# Fitting a minibinder to a phage-related protein

This site on a phage-related protein poses a problem of mixed chemistry. Its helices display aromatic and aliphatic side chains alongside charged groups, many of them acidic. A binder has to cover greasy surface while leaving nearby charges with water or a polar partner.

The target sequence: MSNNFNFKEFFNHYETNSTSDDIQRYYLLWKSVIAQAMIDAASNCKKTESLVEKRKAISWLSDCSQDFVHTCILADCDPVYVKNKIQPTLKSLTR

The starting minibinder, 90 residues long: MSEEEIKELAVGALMRLGNGDEETRAKKLEQALYLIDSLKSPEDADKIIDLMEEKLRIASEYAESEERRREDLETIEELMALLREYRRQR

Folding the sequences together gives this model.
């Protein structure tokens, strides 16, 4: 089985119905950047283009880059919490 | 300054905050501007812009050095001025 990223399960901590729909749509834009990186990092596709995107995504997620931190905070997520949640998965992908 | 020029400069400012290479983030800024244009209430649009500034200033506290933090704060001011000009032209 390929590793399918489950957006709802991953961001369940941050999902709520108490915030206005417009603010939720705004945060969702930034959450989708993180979600796409997780999808790319977990890809089992062997094509060269996919392997390149996989390596970029793993690096972006692993290095706690300023891009990653800015994206998390724009998404209303704690970058330390998000990093800690993804780190076991990333270690399994890089072995 | 035209709407297109403002968007281009705002995208450039956002990419400088993030070391310049994440096209996905740049595209999300353009989508955020589209969301702002779709809101019926000017007050709601202004709240999203203010929220973006609040979040970017929080993010600047994670800078790797004081020099980078100062540069980021200057870039945030530039970005926010562009976004508010964009909003004013609605």
């Amino acid at each position: 089985m390929s590793n399918n990223f489950n957006f709802k399960e991953f961001f369940n901590h941050y999902e709520t119905n108490s915030t206005s729909d417009d603010i939720q749509r705004y945060y969702l834009l930034w959450k989708s950047v993180i979600a796409q990186a997780m999808i790319d990092a977990a890809s089992n596709c062997k094509k060269t283009e996919s392997l390149v995107e996989k390596r970029k995504a793993i690096s972006w997620l692993s290095d706690c880059s300023q891009d990653f931190v800015h994206t998390c905070i724009l998404a209303d997520c704690d970058p330390v919490y998000v990093k800690n949640k993804i780190q076991p998965t990333l270690k399994s992908l890089t072995r | 300054m035209s709407e297109e020029e403002i968007k281009e400069l705002a995208v450039g400012a956002l990419m400088r905050l993030g070391n310049g290479d994440e096209e996905t983030r740049a595209k999300k800024l353009e989508q955020a501007l589209y969301l702002i244009d779709s809101l019926k209430s000017p007050e709601d649009a202004d709240k999203i812009i203010d929220l973006m500034e609040e979040k970017l200033r929080i993010a600047s506290e994670y800078a790797e050095s004081e020099e980078r933090r100062r540069e980021d704060l200057e870039t945030i001011e530039e970005l926010m001025a562009l976004l508010r000009e964009y909003r004013r032209q609605r």

Every structure and binding outcome here is predicted by computation, not measured. Substitutions always refer to the binder, and each round is judged against the best design so far.

## Round 1: p.Gly18Ala

Binder Gly18, in helix 1, grazes target Asp67 and His70. Does predicted binding go down after p.Gly18Ala?

Yes, it goes down sharply, and no reliable complex emerges. The site may be cramped or favor glycine's backbone freedom, though the sparse contacts cannot settle this.

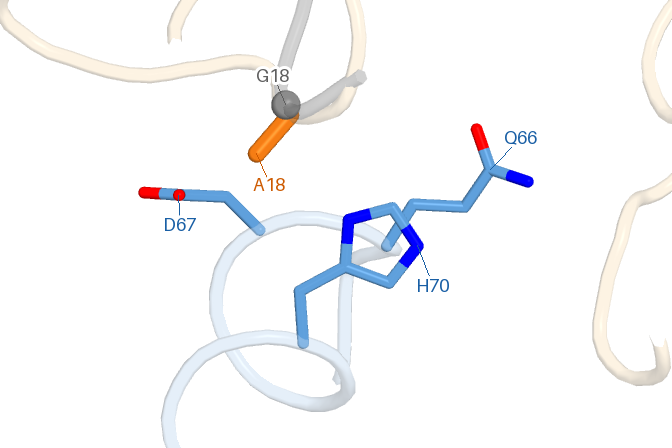
The p.Gly18Ala site, with the old residue in gray, the new in orange, and target Gln66, Asp67 and His70 in blue. In every panel, a dashed line is a polar contact in that particular model; the text counts only contacts that most of the models share.

## Round 2: p.Leu35Arg

Binder Leu35, in helix 2, rests against target Arg25 and Tyr26. Is p.Leu35Arg a gain or a loss?

Seemingly a large loss in predicted binding. The binder cannot be placed with confidence, perhaps because a positive charge now intrudes on nonpolar packing beside a target arginine.

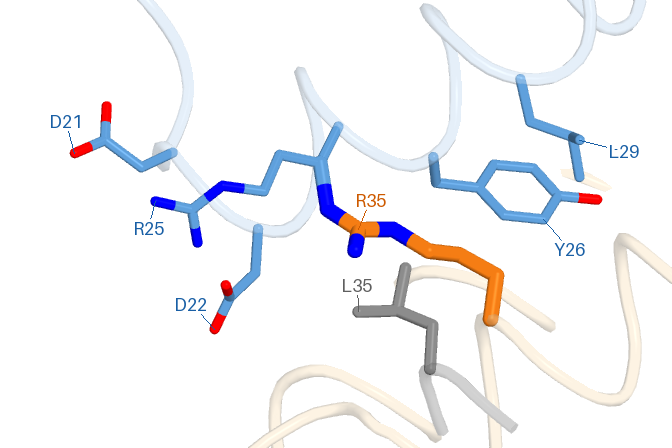
The p.Leu35Arg site with target Asp21, Asp22, Arg25, Tyr26 and Leu29.

## Round 3: p.Leu35Glu

The same leucine, against target Arg25 and Tyr26, becomes acidic. Does p.Leu35Glu make a better, worse or equivalent binder?

A far worse binder, as modelled, with no dependable placement. Since both charges fail, the position probably needs a hydrophobic side chain.

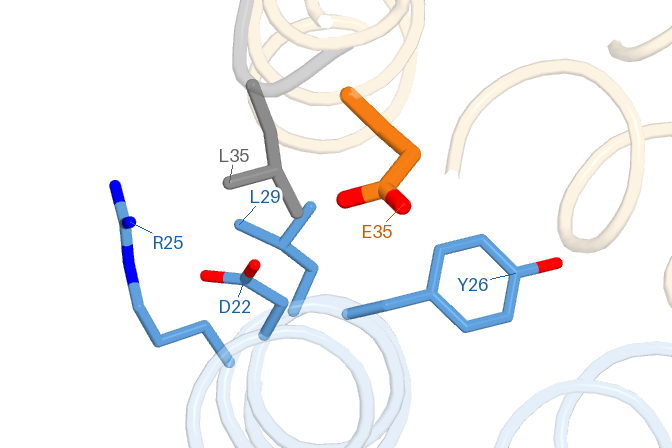
The p.Leu35Glu variant laid onto the earlier pose, with target Asp22, Arg25, Tyr26 and Leu29.

## Round 4: p.Arg25Gln

Binder Arg25, in helix 2, forms a salt bridge with target Asp67. Is p.Arg25Gln an upgrade?

Yes, a predicted upgrade, and it is carried forward. Glutamine hydrogen-bonds to target Asp67, while binder Asp21 gains a salt bridge to target Lys56 and binder Ile48 meets target Asp22. The shorter side chain may let neighboring surfaces settle together.

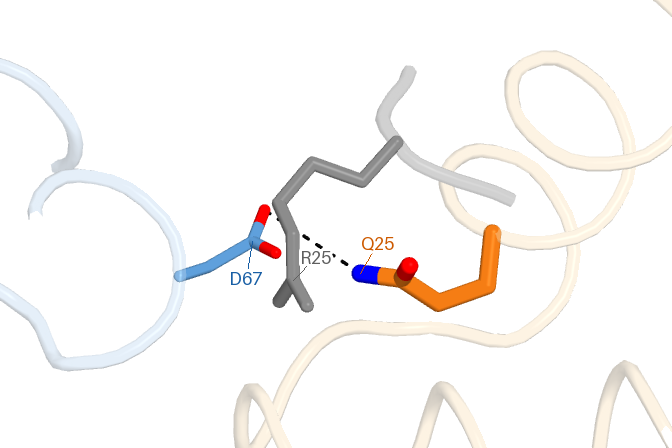
The p.Arg25Gln site with target Asp67, the old binder laid onto the new pose.

## Round 5: p.Leu51Gly

Binder Leu51, in helix 3, nestles against target Ile23, Tyr26 and Tyr27. Does binding go down after p.Leu51Gly?

Yes, computed binding falls steeply, leaving no trustworthy pose. Glycine removes the hydrophobic side chain and probably loosens the helix too.

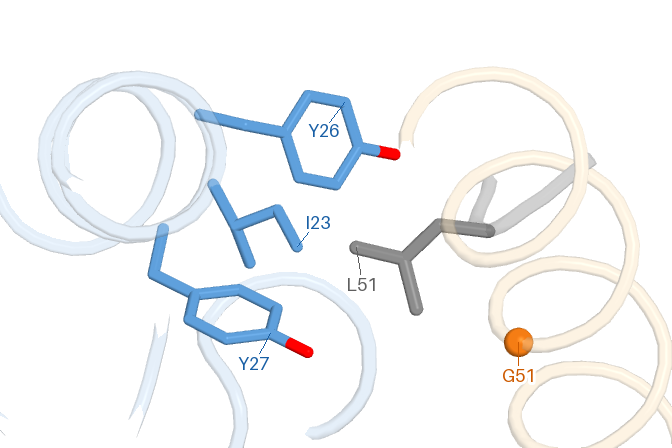
The p.Leu51Gly site with target Ile23, Tyr26 and Tyr27.

## Round 6: p.Glu64Gln

Binder Glu64, in a loop, only brushes target Gln66. Would you call p.Glu64Gln a gain or a loss?

Seemingly neither: the prediction is a wash, and glutamate stays. Glutamine makes no lasting target contact, suggesting that this peripheral charge matters little.

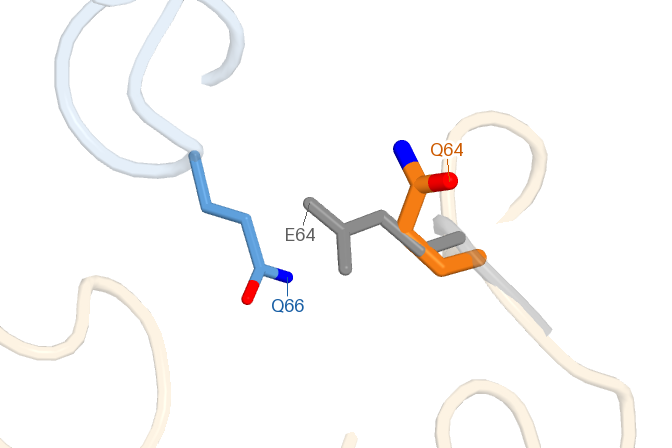
The p.Glu64Gln site with target Gln66.

## Round 7: p.Tyr62Ile

Binder Tyr62, in helix 3, covers target Val69, Ile73 and Pro79. Is the p.Tyr62Ile binder better, worse or equivalent?

Far worse in the prediction, which yields no convincing complex. Isoleucine is hydrophobic but likely too short to replace the ring across this patch.

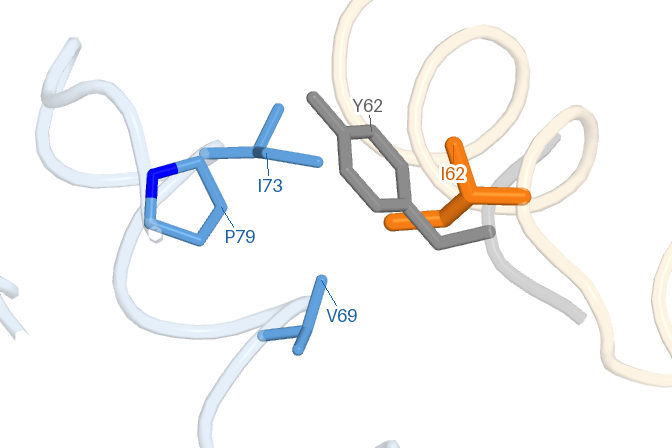
The p.Tyr62Ile site with target Val69, Ile73 and Pro79.

## Round 8: p.Asp21Glu

Binder Asp21, in a loop, forms a salt bridge with target Lys56. Is p.Asp21Glu an upgrade?

No, a large predicted downgrade. The bridge survives, binder Ala32 gains contact with target Trp30, and binder Ile48 loses target Ile23. These small shifts do not explain the size of the drop.

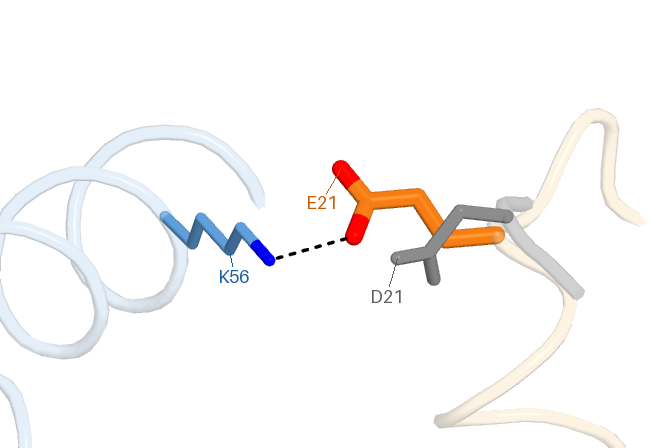
The p.Asp21Glu site with target Lys56.

## Round 9: p.Gln25Ala, p.Leu35Arg and p.Ile58Arg

Binder Gln25 hydrogen-bonds to target Asp67, binder Leu35 contacts target Arg25 and Tyr26, and binder Ile58, in helix 3, touches target Ile73. Does binding go down with p.Gln25Ala, p.Leu35Arg and p.Ile58Arg together?

Yes, predicted binding drops greatly, and the pose becomes uncertain. Round 2 suggests that p.Leu35Arg could suffice, so its companions cannot be judged.

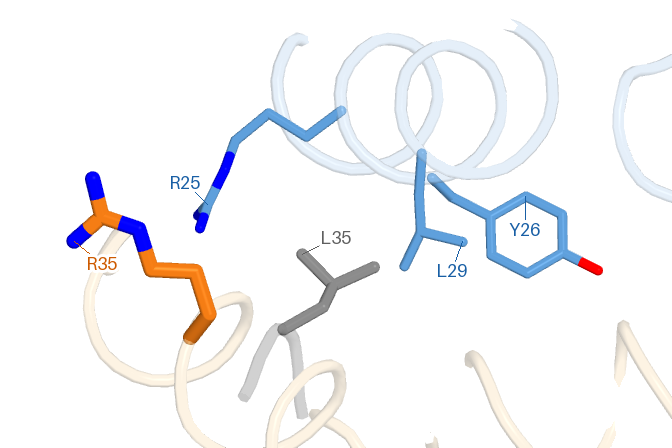
The p.Leu35Arg site, with the variant laid onto the earlier pose beside target Arg25, Tyr26 and Leu29.

## Round 10: p.Gly18Ser, p.Asn19Ser and p.Ser38Asn

Binder Gly18 skims target Gln66, Asp67 and His70, and binder loop residue Asn19 grazes that same glutamine. Binder Ser38, in helix 2, hydrogen-bonds to target Arg25. Are p.Gly18Ser, p.Asn19Ser and p.Ser38Asn jointly a gain or a loss?

Seemingly neither: modelled binding is about level, and none is kept. Binder Ser18 touches target Asp67, binder Ser19 hydrogen-bonds to target Gln66, and binder Asn38 has a backbone hydrogen bond with target Arg25. Binder Lys40 pairs with target Asp21 and, like binder Ser41, gains a backbone hydrogen bond with target Asp22.

However, binder Asp21 loses its bridge to target Lys56, which may offset these gains. Position 18 evidently tolerates a small polar side chain in this company.

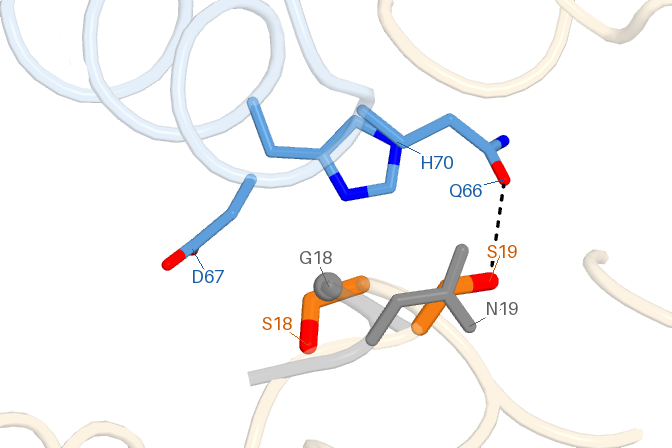
The p.Gly18Ser and p.Asn19Ser sites with target Gln66, Asp67 and His70.

## Round 11: p.Gly20Ala, p.Gln31Tyr and p.Leu39Ala

In the binder's loops, Gly20 has no consistent partner and Leu39 leans on target Asp22. Binder Gln31, in helix 2, touches target Leu29. Do p.Gly20Ala, p.Gln31Tyr and p.Leu39Ala make a better, worse or equivalent binder?

A better binder, by prediction, and all three are carried forward. Binder Tyr31 spans target Leu29, Trp30 and Val33, binder Ala20 meets target Asp67, and binder Ala39 hardly reaches target Asp22.

Nearby, binder Tyr34 gains target Leu29, binder Leu35 trades target Arg25 for Trp30, and binder Lys40 gains a backbone hydrogen bond with target Asp22. Broader hydrophobic coverage plausibly helps, but no single substitution can take the credit.

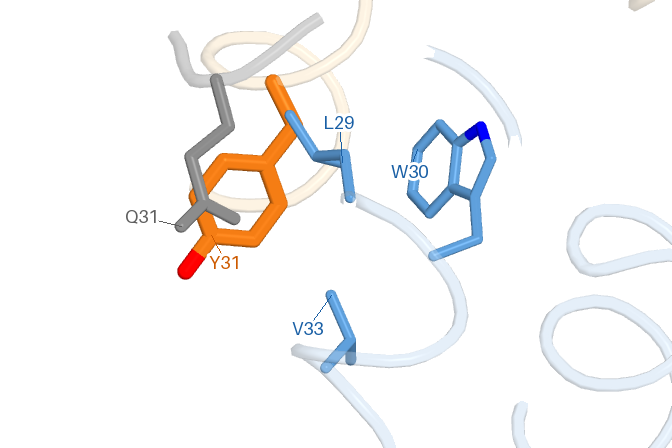
The p.Gln31Tyr site with target Leu29, Trp30 and Val33.

## Round 12: p.Tyr62Ile

In the updated design, binder Tyr62 still covers target Val69, Ile73 and Pro79. Is p.Tyr62Ile an upgrade here?

No, a large computed downgrade. Isoleucine retains only target Val69, supporting the idea that reach matters. Binder Tyr34 also loses target Leu29, binder Leu35 returns from target Trp30 to Arg25, and binder Leu17 gains a backbone hydrogen bond with target Gln66.

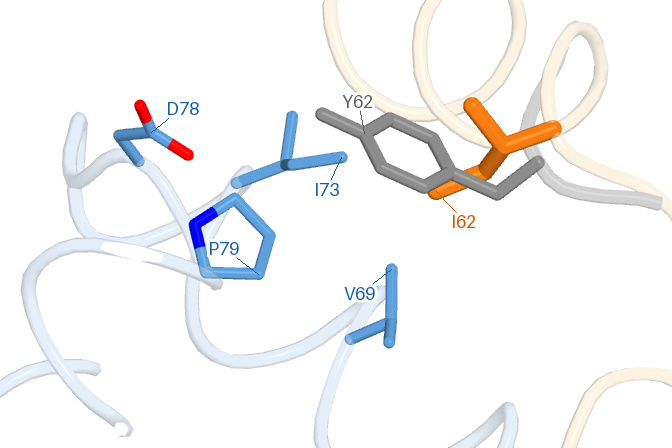
The p.Tyr62Ile site with target Val69, Ile73, Asp78 and Pro79.

## Round 13: p.Met52Gln

Binder Met52, in helix 3, lies against target Tyr26. Does binding go down after p.Met52Gln?

Yes, predicted binding goes down, although glutamine keeps that contact and adds a hydrogen bond to the tyrosine. Binder Lys28, Tyr34 and Leu35 lose target Thr71, Leu29 and Trp30, respectively, while binder Leu35 and Asp44 gain target Arg25 and Asp22. Sheltering an amide from water may cost more than the new bond repays.

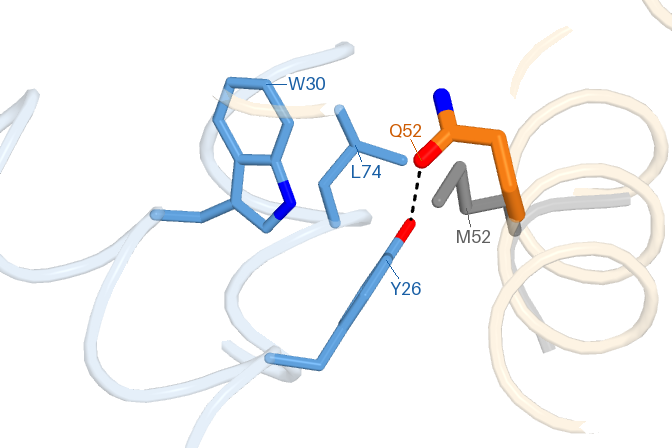
The p.Met52Gln site with target Tyr26, Trp30 and Leu74.

## Round 14: p.Ala32Met

Binder Ala32, in helix 2, scarcely reaches target Trp30. Is p.Ala32Met a gain or a loss?

Seemingly a gain in predicted binding, and it joins the best design so far. Methionine presses against target Trp30, probably filling space that alanine leaves empty. Binder Tyr34 and Leu35 gain target Arg25, and binder Met52 reaches target Leu74, though binder Ala20 loses target Asp67.

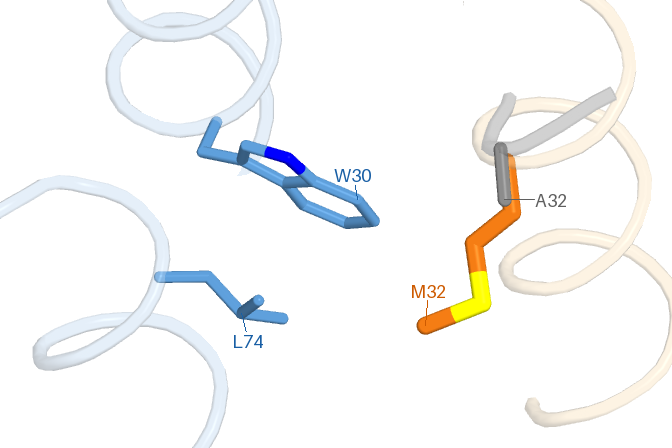
The p.Ala32Met site with target Trp30 and Leu74.

## Round 15: p.Gly18Tyr, p.Tyr34Phe and p.Lys40Leu

Binder Gly18 now hydrogen-bonds to target Asp67, backbone to backbone, and binder Tyr34 contacts target Arg25 and Leu29. Binder loop residue Lys40 has a salt bridge with target Asp21 and a backbone hydrogen bond with target Asp22. Do p.Gly18Tyr, p.Tyr34Phe and p.Lys40Leu make a better, worse or equivalent binder?

A far worse one, as computed, with no credible pose. Crowding at position 18, the missing hydroxyl at 34 and the lost charge at 40 are all possible causes.

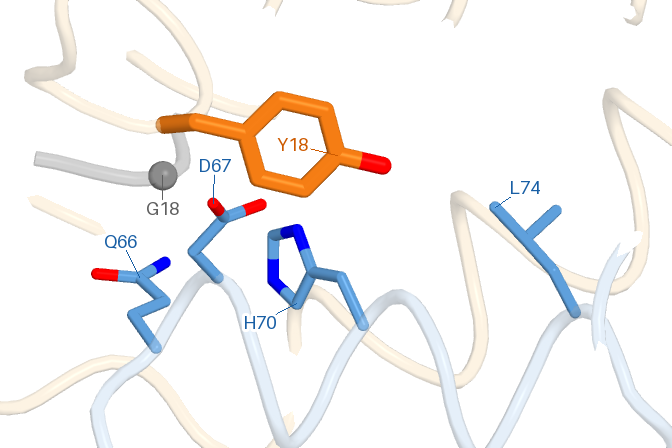
The p.Gly18Tyr site with target Gln66, Asp67, His70 and Leu74.

## Round 16: p.Lys55Leu

Binder Lys55, in helix 3, runs along target Tyr27, Ile73 and Leu74 and forms a salt bridge with target Asp76. Is p.Lys55Leu an upgrade?

No, a severe predicted downgrade, without a reliable bound arrangement. Lysine offers both a greasy stem and a charged tip, and leucine presumably replaces only the stem.

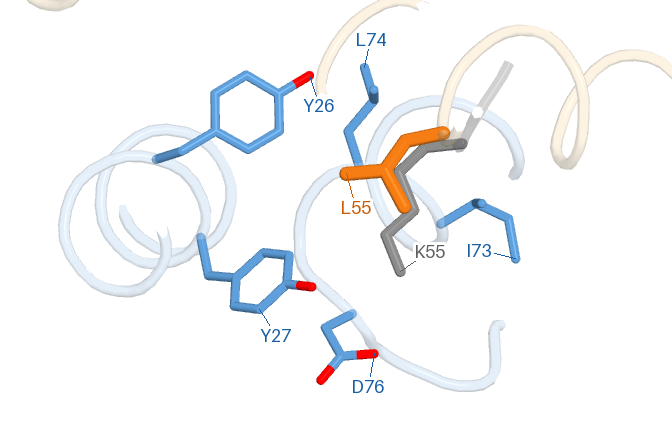
The p.Lys55Leu site with target Tyr26, Tyr27, Ile73, Leu74 and Asp76.

## Round 17: p.Glu66Pro

Binder Glu66, in helix 4, has no persistent target contact. Does binding go down after p.Glu66Pro?

No, predicted binding stays about level, and the substitution is not kept. Proline also stays clear of the target, and is perhaps tolerated because it lies near the start of the helix.

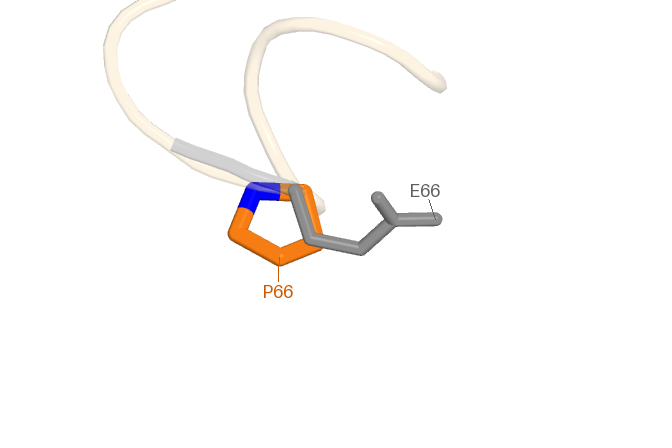
The p.Glu66Pro site, with no target residue close enough to draw.

## Round 18: p.Leu51Pro

Binder Leu51, within helix 3, now rests on target Tyr26. Is p.Leu51Pro a gain or a loss?

Seemingly a large loss in modelled binding, with no well-defined complex. Like glycine, proline probably sacrifices both packing and helix stability here.

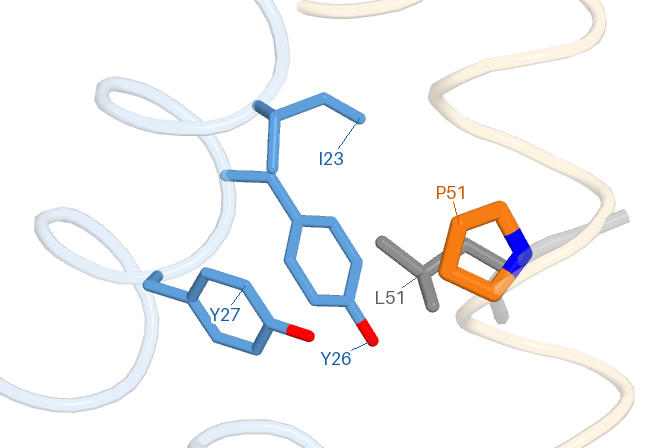
The p.Leu51Pro variant laid onto the earlier pose, with target Ile23, Tyr26 and Tyr27.

## The resulting design

The overall best comes from round 14 and carries p.Gly20Ala, p.Arg25Gln, p.Gln31Tyr, p.Ala32Met and p.Leu39Ala. Its interface is modelled confidently, and it is predicted to bind far better than the starting design.

Its sequence: MSEEEIKELAVGALMRLGNADEETQAKKLEYMLYLIDSAKSPEDADKIIDLMEEKLRIASEYAESEERRREDLETIEELMALLREYRRQR

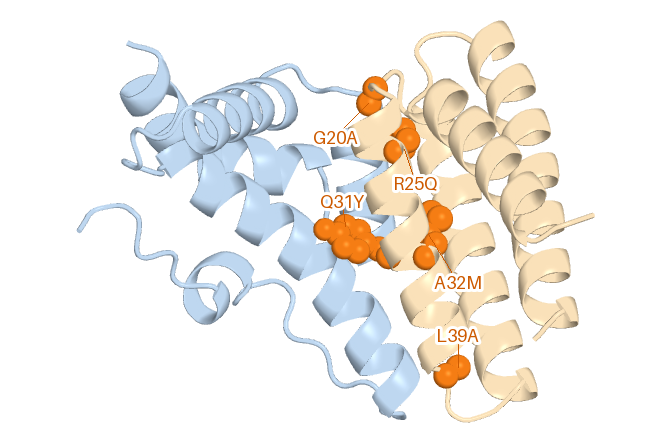
The whole final complex, with the target pale blue, the binder pale orange and side chains that differ from the start as orange spheres.

## What this target wants

The predictions favor broad hydrophobic coverage from two binder helices. On helix 2, Tyr31, Met32, Tyr34 and Leu35 cover the patch around target Leu29 and Trp30, although Tyr31 is tested only in combination. On helix 3, they favor nonpolar Leu51 and Met52 against target Tyr26, Lys55 reaching across hydrophobic surface to target Asp76, and the Tyr62 ring over target Val69, Ile73 and Pro79.

Near target Asp67, the predictions favor glutamine over arginine at binder position 25. Glycine is the safest choice at binder position 18, with serine tolerated in one combination, and aspartate fares far better than glutamate at binder position 21.

In the binder, the predictions argue against either charge at 35, glycine or proline at 51, glutamine at 52, leucine at 55 and isoleucine at 62. Extra polar contacts do not reliably improve predicted binding, whereas fuller packing against target Trp30 appears to help.